Substitutions in a minibinder against ribosomal protein bL28

The starting design is a 94-residue minibinder that lays a strand and a helix against bL28, a protein of the large ribosomal subunit from Pseudomonadota. All structures and changes in binding described here are computed, not measured.

Target sequence: MSRKCTLNSCKAVLSGHKVSHSNRKTKTKFLPNLQNFSLASEALGRVVRLRATPNSIRSVEHNDGLDNYLLNTSSCQLSPEAKKLKRQIKVAIAQKAAAN

Starting design: SYHFEYRTSGTAPNGISYDIVTTVFVLSKTVKNHYEIRAFDKKGNYLGVMNVNVILPRPKSDKLIDDRFLRYAYRLAMEWAMEWIEDLDEEDNQ

Modelled complex:
Amino acid sequence: MSRKCTLNSCKAVLSGHKVSHSNRKTKTKFLPNLQNFSLASEALGRVVRLRATPNSIRSVEHNDGLDNYLLNTSSCQLSPEAKKLKRQIKVAIAQKAAAN
Amino acid sequence: SYHFEYRTSGTAPNGISYDIVTTVFVLSKTVKNHYEIRAFDKKGNYLGVMNVNVILPRPKSDKLIDDRFLRYAYRLAMEWAMEWIEDLDEEDNQ
């Protein structure tokens, strides 16, 4: 399936050099270091499934969760999927603020 | 912060068996459940490994990190695992 990080758009920088040299056309463990994550979003009230690098997830942990990470990360650094999540989270937070 | 570890195993409907080492990291604001899942075919041959992390908010009390909490995290991890194990079933179609 997808071999690219679903959080950070710099996957072209991280994966293009290592993956394309090694094992682009085969099923191997030598793909970019993508791991499977299920992360809670408190703003959305649900769990989000992502394939991401451990470094990306360390950034999420540093920000105390997925919501804060997306809110604190420039949209130009986010993948299209992560940008969509960021918009949804902003909407959810705004709706909660309007309701009190 | 602290962590603990436990092991489980099972067999999927397609006959592929799996062993799981779960490490639960209790961090300041989150609980990170790491699953290392190894799969074996019907003859017992090693098919590979998958890593899954389920990261949930830390409950207000560590007493709430109980069997119910751990089973919920495990179900989320098994969604990833079962998709992967189903793909491994290609060997049964030879």
């Amino acid at each position: 399936m997808s071999r690219k990080c679903t959080l950070n758009s710099c996957k072209a920088v991280l994966s293009g050099h290592k993956v394309s040299h090694s094992n682009r056309k085969t099923k191997t463990k030598f793909l970019p270091n993508l791991q499977n994550f299920s992360l809670a979003s408190e703003a959305l009230g649900r769990v989000v499934r992502l394939r991401a690098t451990p470094n990306s997830i360390r950034s999420v942990e540093h920000n105390d969760g997925l919501d804060n990470y997306l809110l604190n990360t420039s949209s130009c650094q986010l993948s299209p999927e992560a940008k969509k999540l960021k918009r949804q989270i902003k909407v959810a937070i705004a709706q909660k603020a309007a309701a009190n | 912060s602290y962590h603990f570890e436990y092991r489980t195993s099972g067999t999927a409907p397609n006959g592929i068996s799996y062993d799981i080492v779960t490490t639960v990291f209790v961090l300041s604001k989150t609980v990170k459940n790491h699953y290392e899942i190894r799969a074996f075919d019907k003859k017992g041959n090693y098919l590979g490994v998958m890593n899954v992390n389920v990261i949930l908010p830390r409950p207000k009390s560590d007493k709430l990190i109980d069997d119910r909490f751990l089973r919920y995290a495990y179900r989320l991890a098994m969604e990833w695992a079962m998709e992967w194990i189903e793909d491994l079933d290609e060997e049964d179609n030879q």

Residues belong to the binder unless marked as the target's. The binder's fourth strand forms backbone hydrogen bonds through Asn51, Asn53 and Ile55 to target Asn36, Ser38 and Ala40. From the helix, Leu76, Trp80 and Glu83 face the target strand that carries Val47 and Arg49. Lys32 forms a salt bridge with target Glu61, and Lys29 rests against target Asp64.

1. W84F replaces a helix tryptophan that has no stable contact with the target. Introducing it is predicted to lower binding sharply relative to the starting design. No reliable bound pose emerges. The contacts do not explain this, though Trp84 may support the binder's own fold.

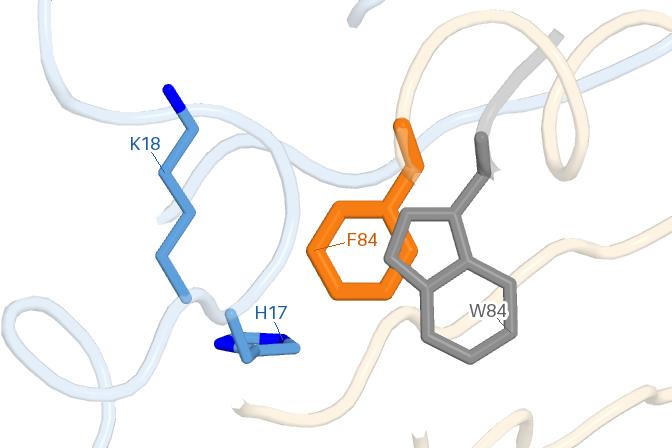
W84F near target His17 and Lys18, with the old side chain in gray, the new one in orange and target residues in blue. Here and below, any dashes link polar atoms that lie close in one sampled model; the text goes by what most predictions agree on, which may be fewer bonds.

2. S28K+D87E changes a loop serine and a helix aspartate, neither in steady contact with the target. Predicted binding after the pair is improved, and both are carried forward. Neither new side chain engages the target steadily, so the cause and each substitution's share remain unclear.

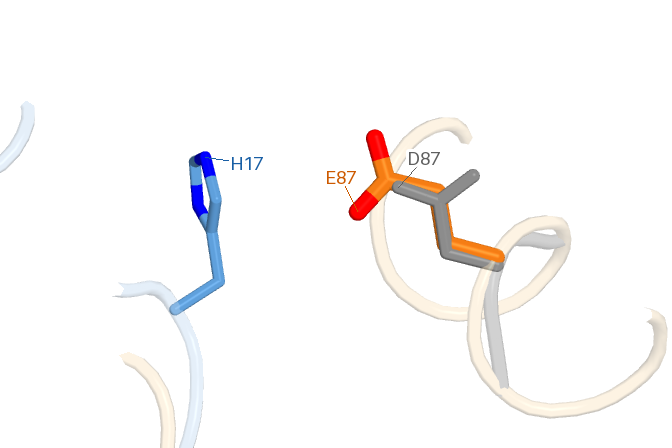
D87E near target His17, with the old binder overlaid on the new pose.

3. D92L replaces an aspartate near the helix end that makes no lasting target contact. It strengthens modelled binding and joins the best design so far. Leu92 makes no lasting contact either, but removing a negative charge may suit this basic target, or leucine may stabilize the helix.

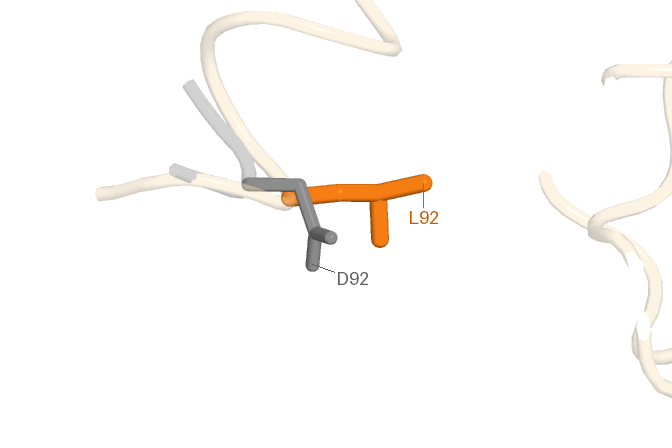
D92L, with no target residue near enough to draw.

4. I20V+A81L alters the second strand and the helix at positions that do not engage the target. The variant's predicted binding parallels that of the best design so far, and it is not kept. The new side chains stay uninvolved, and an added backbone hydrogen bond between Asn51 and target Asn36 brings no evident benefit.

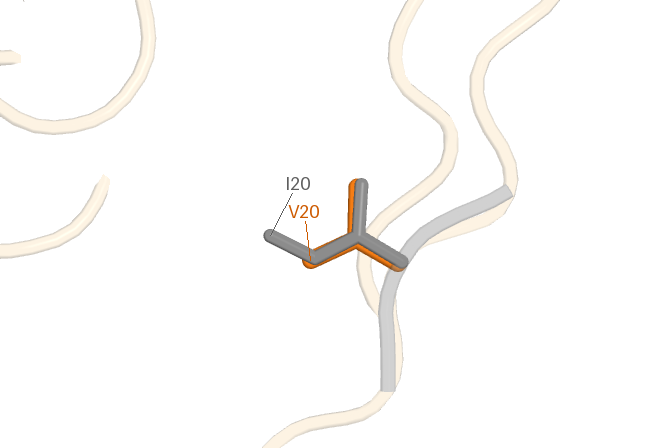
I20V, with no target residue within drawing range.

5. K29L+M50Y+W80A replaces the loop lysine against target Asp64, a strand methionine grazing target Asn36, and Trp80, which lies across target Asn36, Phe37, Arg49, Leu50 and Arg51 and hydrogen-bonds to target Ser38. The set is a large predicted loss for binding. The binder can no longer be placed reliably. Losing the broad indole ring is the likeliest cause, though it is not isolated here.

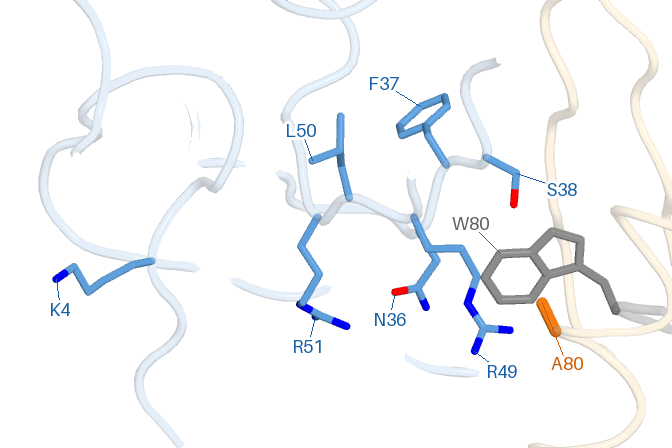
W80A amid target Lys4, Asn36, Phe37, Ser38, Arg49, Leu50 and Arg51.

6. L56K+L76F changes strand residue Leu56, which brushes target Ala40 and Val47, and helix residue Leu76, which sits against that valine. The variant is expected to bind far less strongly. Its pose is uncertain, perhaps because a charge or a bulky ring fits this small nonpolar patch poorly.

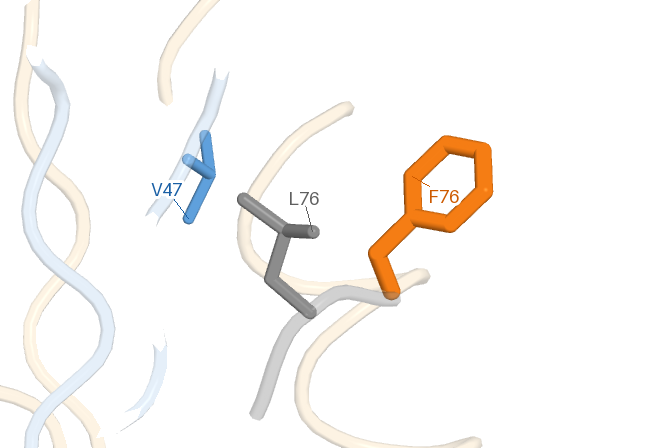
L76F beside target Val47, with the variant overlaid on the earlier pose.

7. L76H+E79N changes the same leucine and a helix glutamate at the fringe of target Arg49. Introducing the pair is predicted to lower binding greatly. Again no dependable complex forms. Both variants at position 76 fit a preference for an aliphatic side chain, although each carries a second substitution.

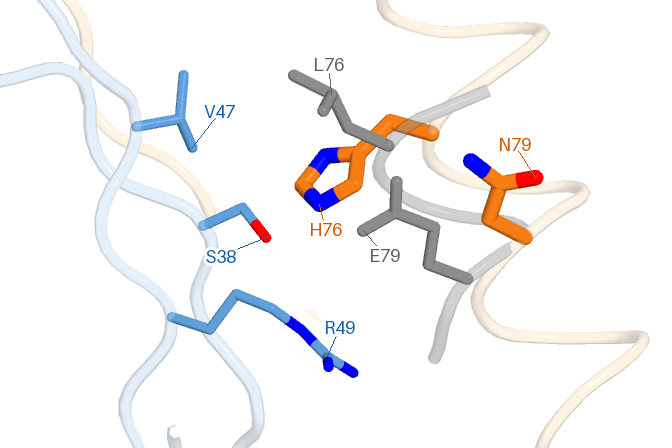
L76H+E79N near target Ser38, Val47 and Arg49, with the variant overlaid on the earlier pose.

8. I55F+E83Y replaces the strand isoleucine against target Leu39 and the helix glutamate that pairs with target Arg49. Computed binding afterward is much reduced, with no trustworthy pose. Phenylalanine may crowd the paired strands, and tyrosine cannot form the salt bridge; either could contribute.

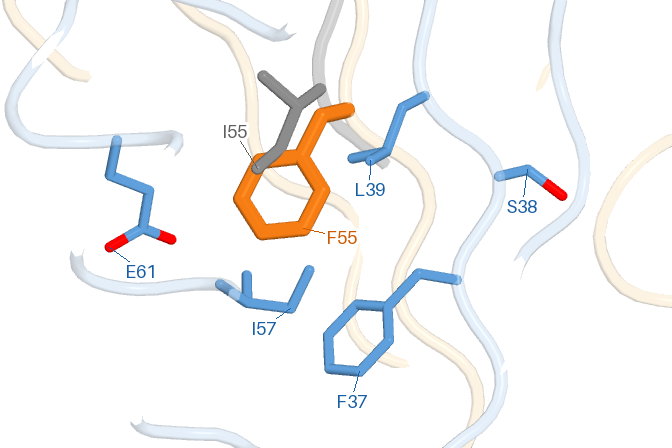
I55F among target Phe37, Ser38, Leu39, Ile57 and Glu61.

9. I55E changes only that isoleucine beside target Leu39. It weakens predicted binding. The backbone hydrogen bonds survive and Lys29 gains a salt bridge with target Asp64, but Glu55 leaves the leucine and lies against target Glu61. Lost hydrophobic contact and repulsion between like charges probably account for the result.

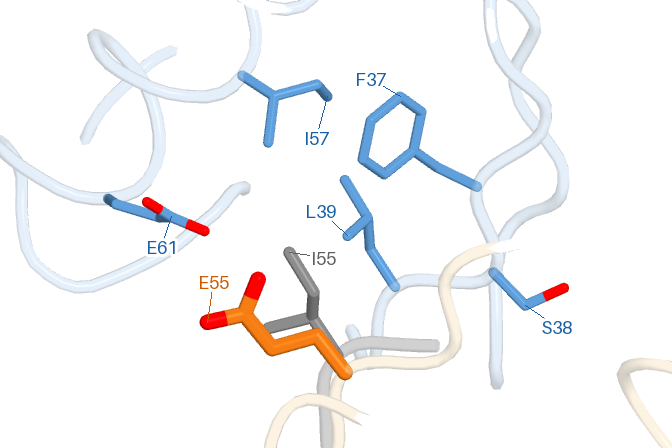
I55E among target Phe37, Ser38, Leu39, Ile57 and Glu61.

10. T11I+K32R+N53H changes three strand residues: Thr11 has no steady target contact, Lys32 pairs with target Glu61, and Asn53 leans on target Phe37. In modelled binding the variant outperforms the best design so far, and all three are carried forward. Ile11 stays uninvolved and Arg32 keeps the salt bridge. His53 retains the old contacts while stacking against and hydrogen-bonding to target Gln35. Asn51 also reaches that glutamine and adds a backbone bond to target Asn36, while Val54 leaves target Ser38. The histidine plausibly contributes, but its effect is not separated.

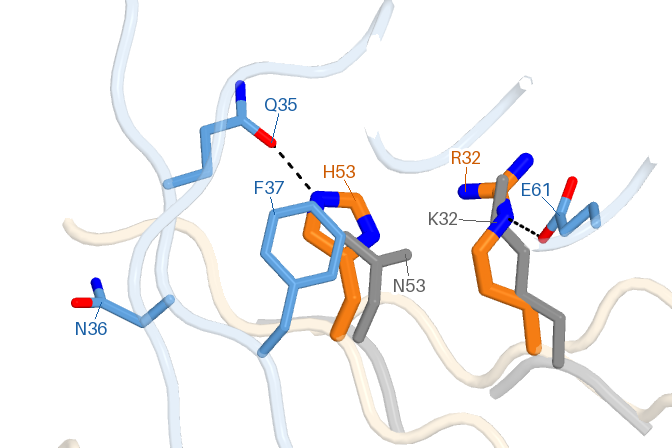
N53H and K32R with target Gln35, Asn36, Phe37 and Glu61.

11. E87M replaces a helix glutamate that only grazes target Met1. It is predicted to be binding-neutral, so Glu87 stays. Met87 finds no stable partner, suggesting that this position contributes little directly.

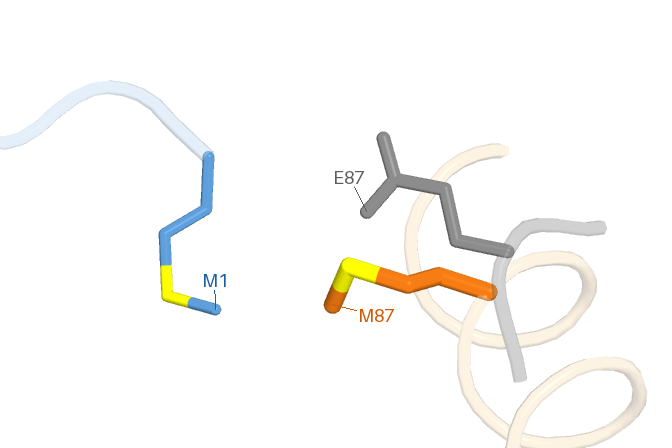
E87M near target Met1.

12. L27P+N51R+L56Y changes a loop leucine skimming target Glu61, the strand asparagine against target Gln35 and Asn36, and the leucine brushing target Ala40 and Val47. The variant is predicted to bind much less strongly. Arg51 loses target Gln35 and part of the backbone bonding to target Asn36. Tyr56 takes over target Ala40 from Pro57, Val54 regains target Ser38, and Pro27 makes no steady contact. Disturbed strand pairing or a loop strained by proline could be responsible.

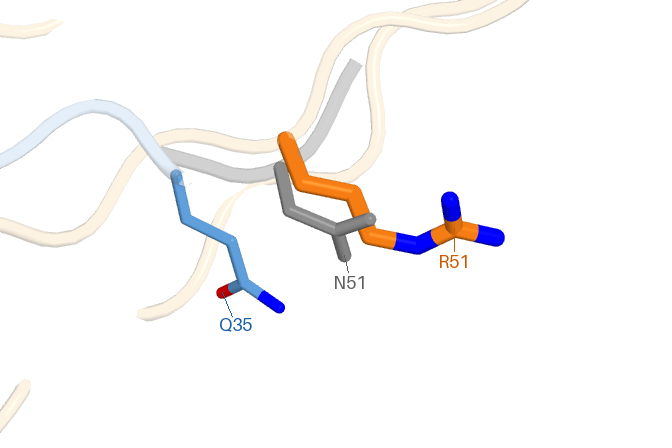
N51R beside target Gln35.

13. S1D+H53N alters the N-terminal serine, which has no stable target contact, and the histidine against target Gln35 and Phe37. Introducing both is expected to lower binding. Asn53 still hydrogen-bonds to target Gln35, but neither it nor Asn51 nestles against that residue, and Asn51 loses a backbone bond to target Asn36. This points to the value of the ring, though S1D may also matter.

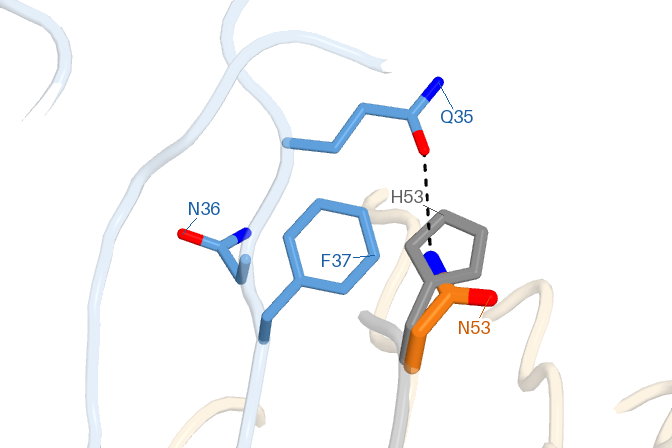
H53N with target Gln35, Asn36 and Phe37.

14. E83W replaces the helix glutamate that bridges to target Arg49. Predicted binding after this substitution is reduced. Trp83 gains no steady hold on the target. Glu79 picks up a salt bridge with the arginine, apparently without making up for the original one.

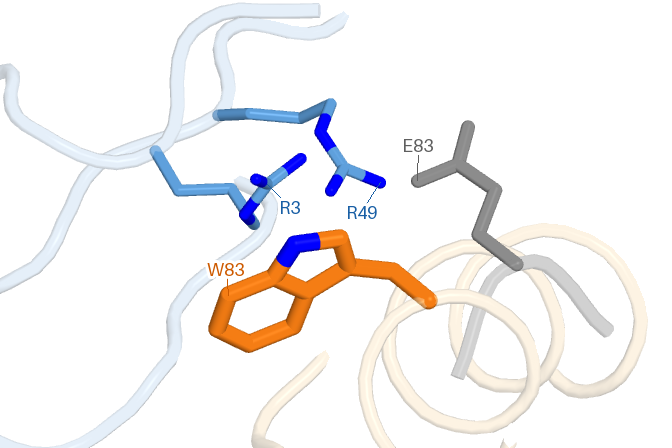
E83W near target Arg3 and Arg49.

15. E87A shortens the helix glutamate at the edge of target Met1. It leaves computed binding essentially unchanged and is not kept. Like methionine, alanine makes no lasting contact, which suggests the charge here is dispensable.

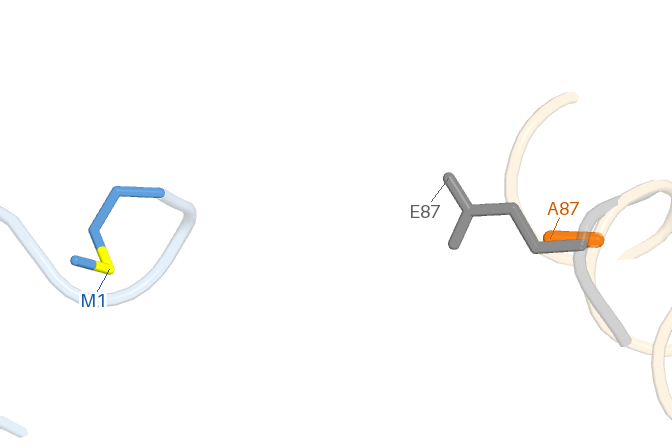
E87A near target Met1.

16. W80F changes the helix tryptophan that spans two target strands and hydrogen-bonds to target Ser38. In predicted binding the variant falls far behind the best design so far. Phe80 keeps target Asn36, Phe37 and Arg49 and reaches target Met1, but loses target Leu50, Arg51 and the hydrogen bond. Val52 and Val54 gain contacts with target Asn36 and Ser38, respectively, which seemingly cannot replace the indole's breadth and NH donor.

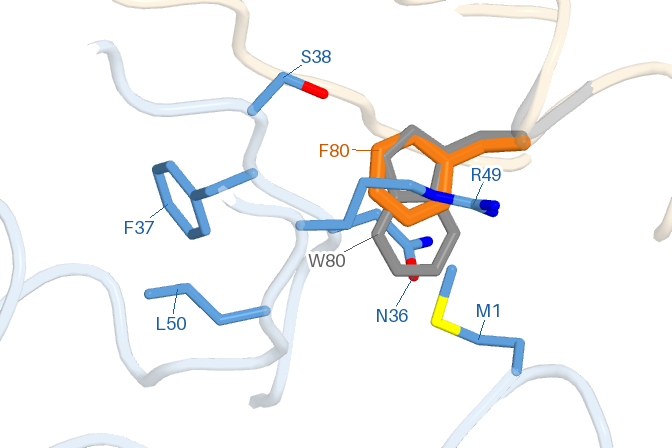
W80F with target Met1, Asn36, Phe37, Ser38, Arg49 and Leu50, the old binder overlaid on the new pose.

17. H53N+F69T+E86A replaces the histidine against target Gln35 and two helix residues without steady target contacts. The set is a predicted loss for binding. Asn53 again keeps the hydrogen bond to that glutamine but loses the close fit, while Trp80 leaves target Arg51 and Val54 regains target Ser38. This agrees with variant 13, although the helix substitutions may share responsibility.

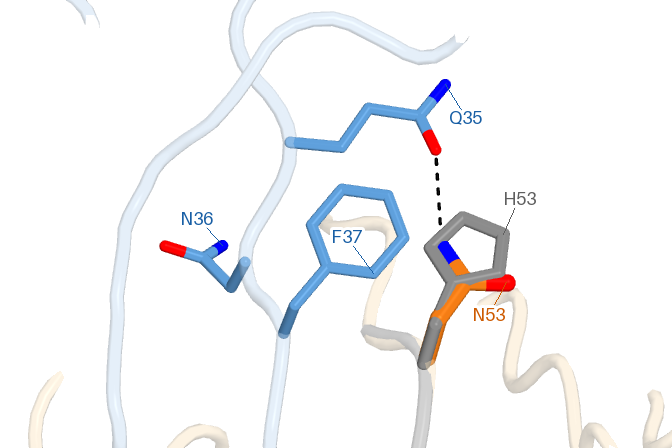
H53N beside target Gln35, Asn36 and Phe37.

The best design overall is variant 10, which carries T11I+S28K+K32R+N53H+D87E+D92L. It is predicted to bind far better than the starting design, and its interface is modelled with confidence.

Final design: SYHFEYRTSGIAPNGISYDIVTTVFVLKKTVRNHYEIRAFDKKGNYLGVMNVHVILPRPKSDKLIDDRFLRYAYRLAMEWAMEWIEELDEELNQ

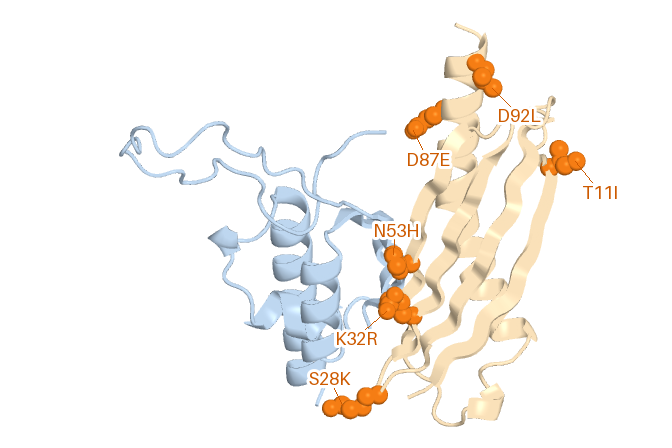
The final complex, with the target in pale blue, the binder in pale orange and side chains that differ from the start as orange spheres.

The predictions favor a binder that pairs a strand with target Asn36 through Ala40 and covers the neighboring surface with a helix. On the strand, they favor nonpolar Ile55 against target Leu39 and, with less direct evidence, His53 and Asn51 around target Gln35. On the helix, they favor tryptophan at 80 for its breadth and hydrogen bond, glutamate at 83 opposite target Arg49, and probably leucine at 76 against target Val47. Either lysine or arginine at 32 pairs with target Glu61. Outside the steady contacts, tryptophan is preferred to phenylalanine at 84 and leucine to aspartate at 92, while position 87 is tolerant. The predictions argue against a smaller side chain at 80, an acid at 55 and an aromatic residue at 83, and, from combined substitutions only, against rings at 76 or bulky or charged replacements at 51 and 56.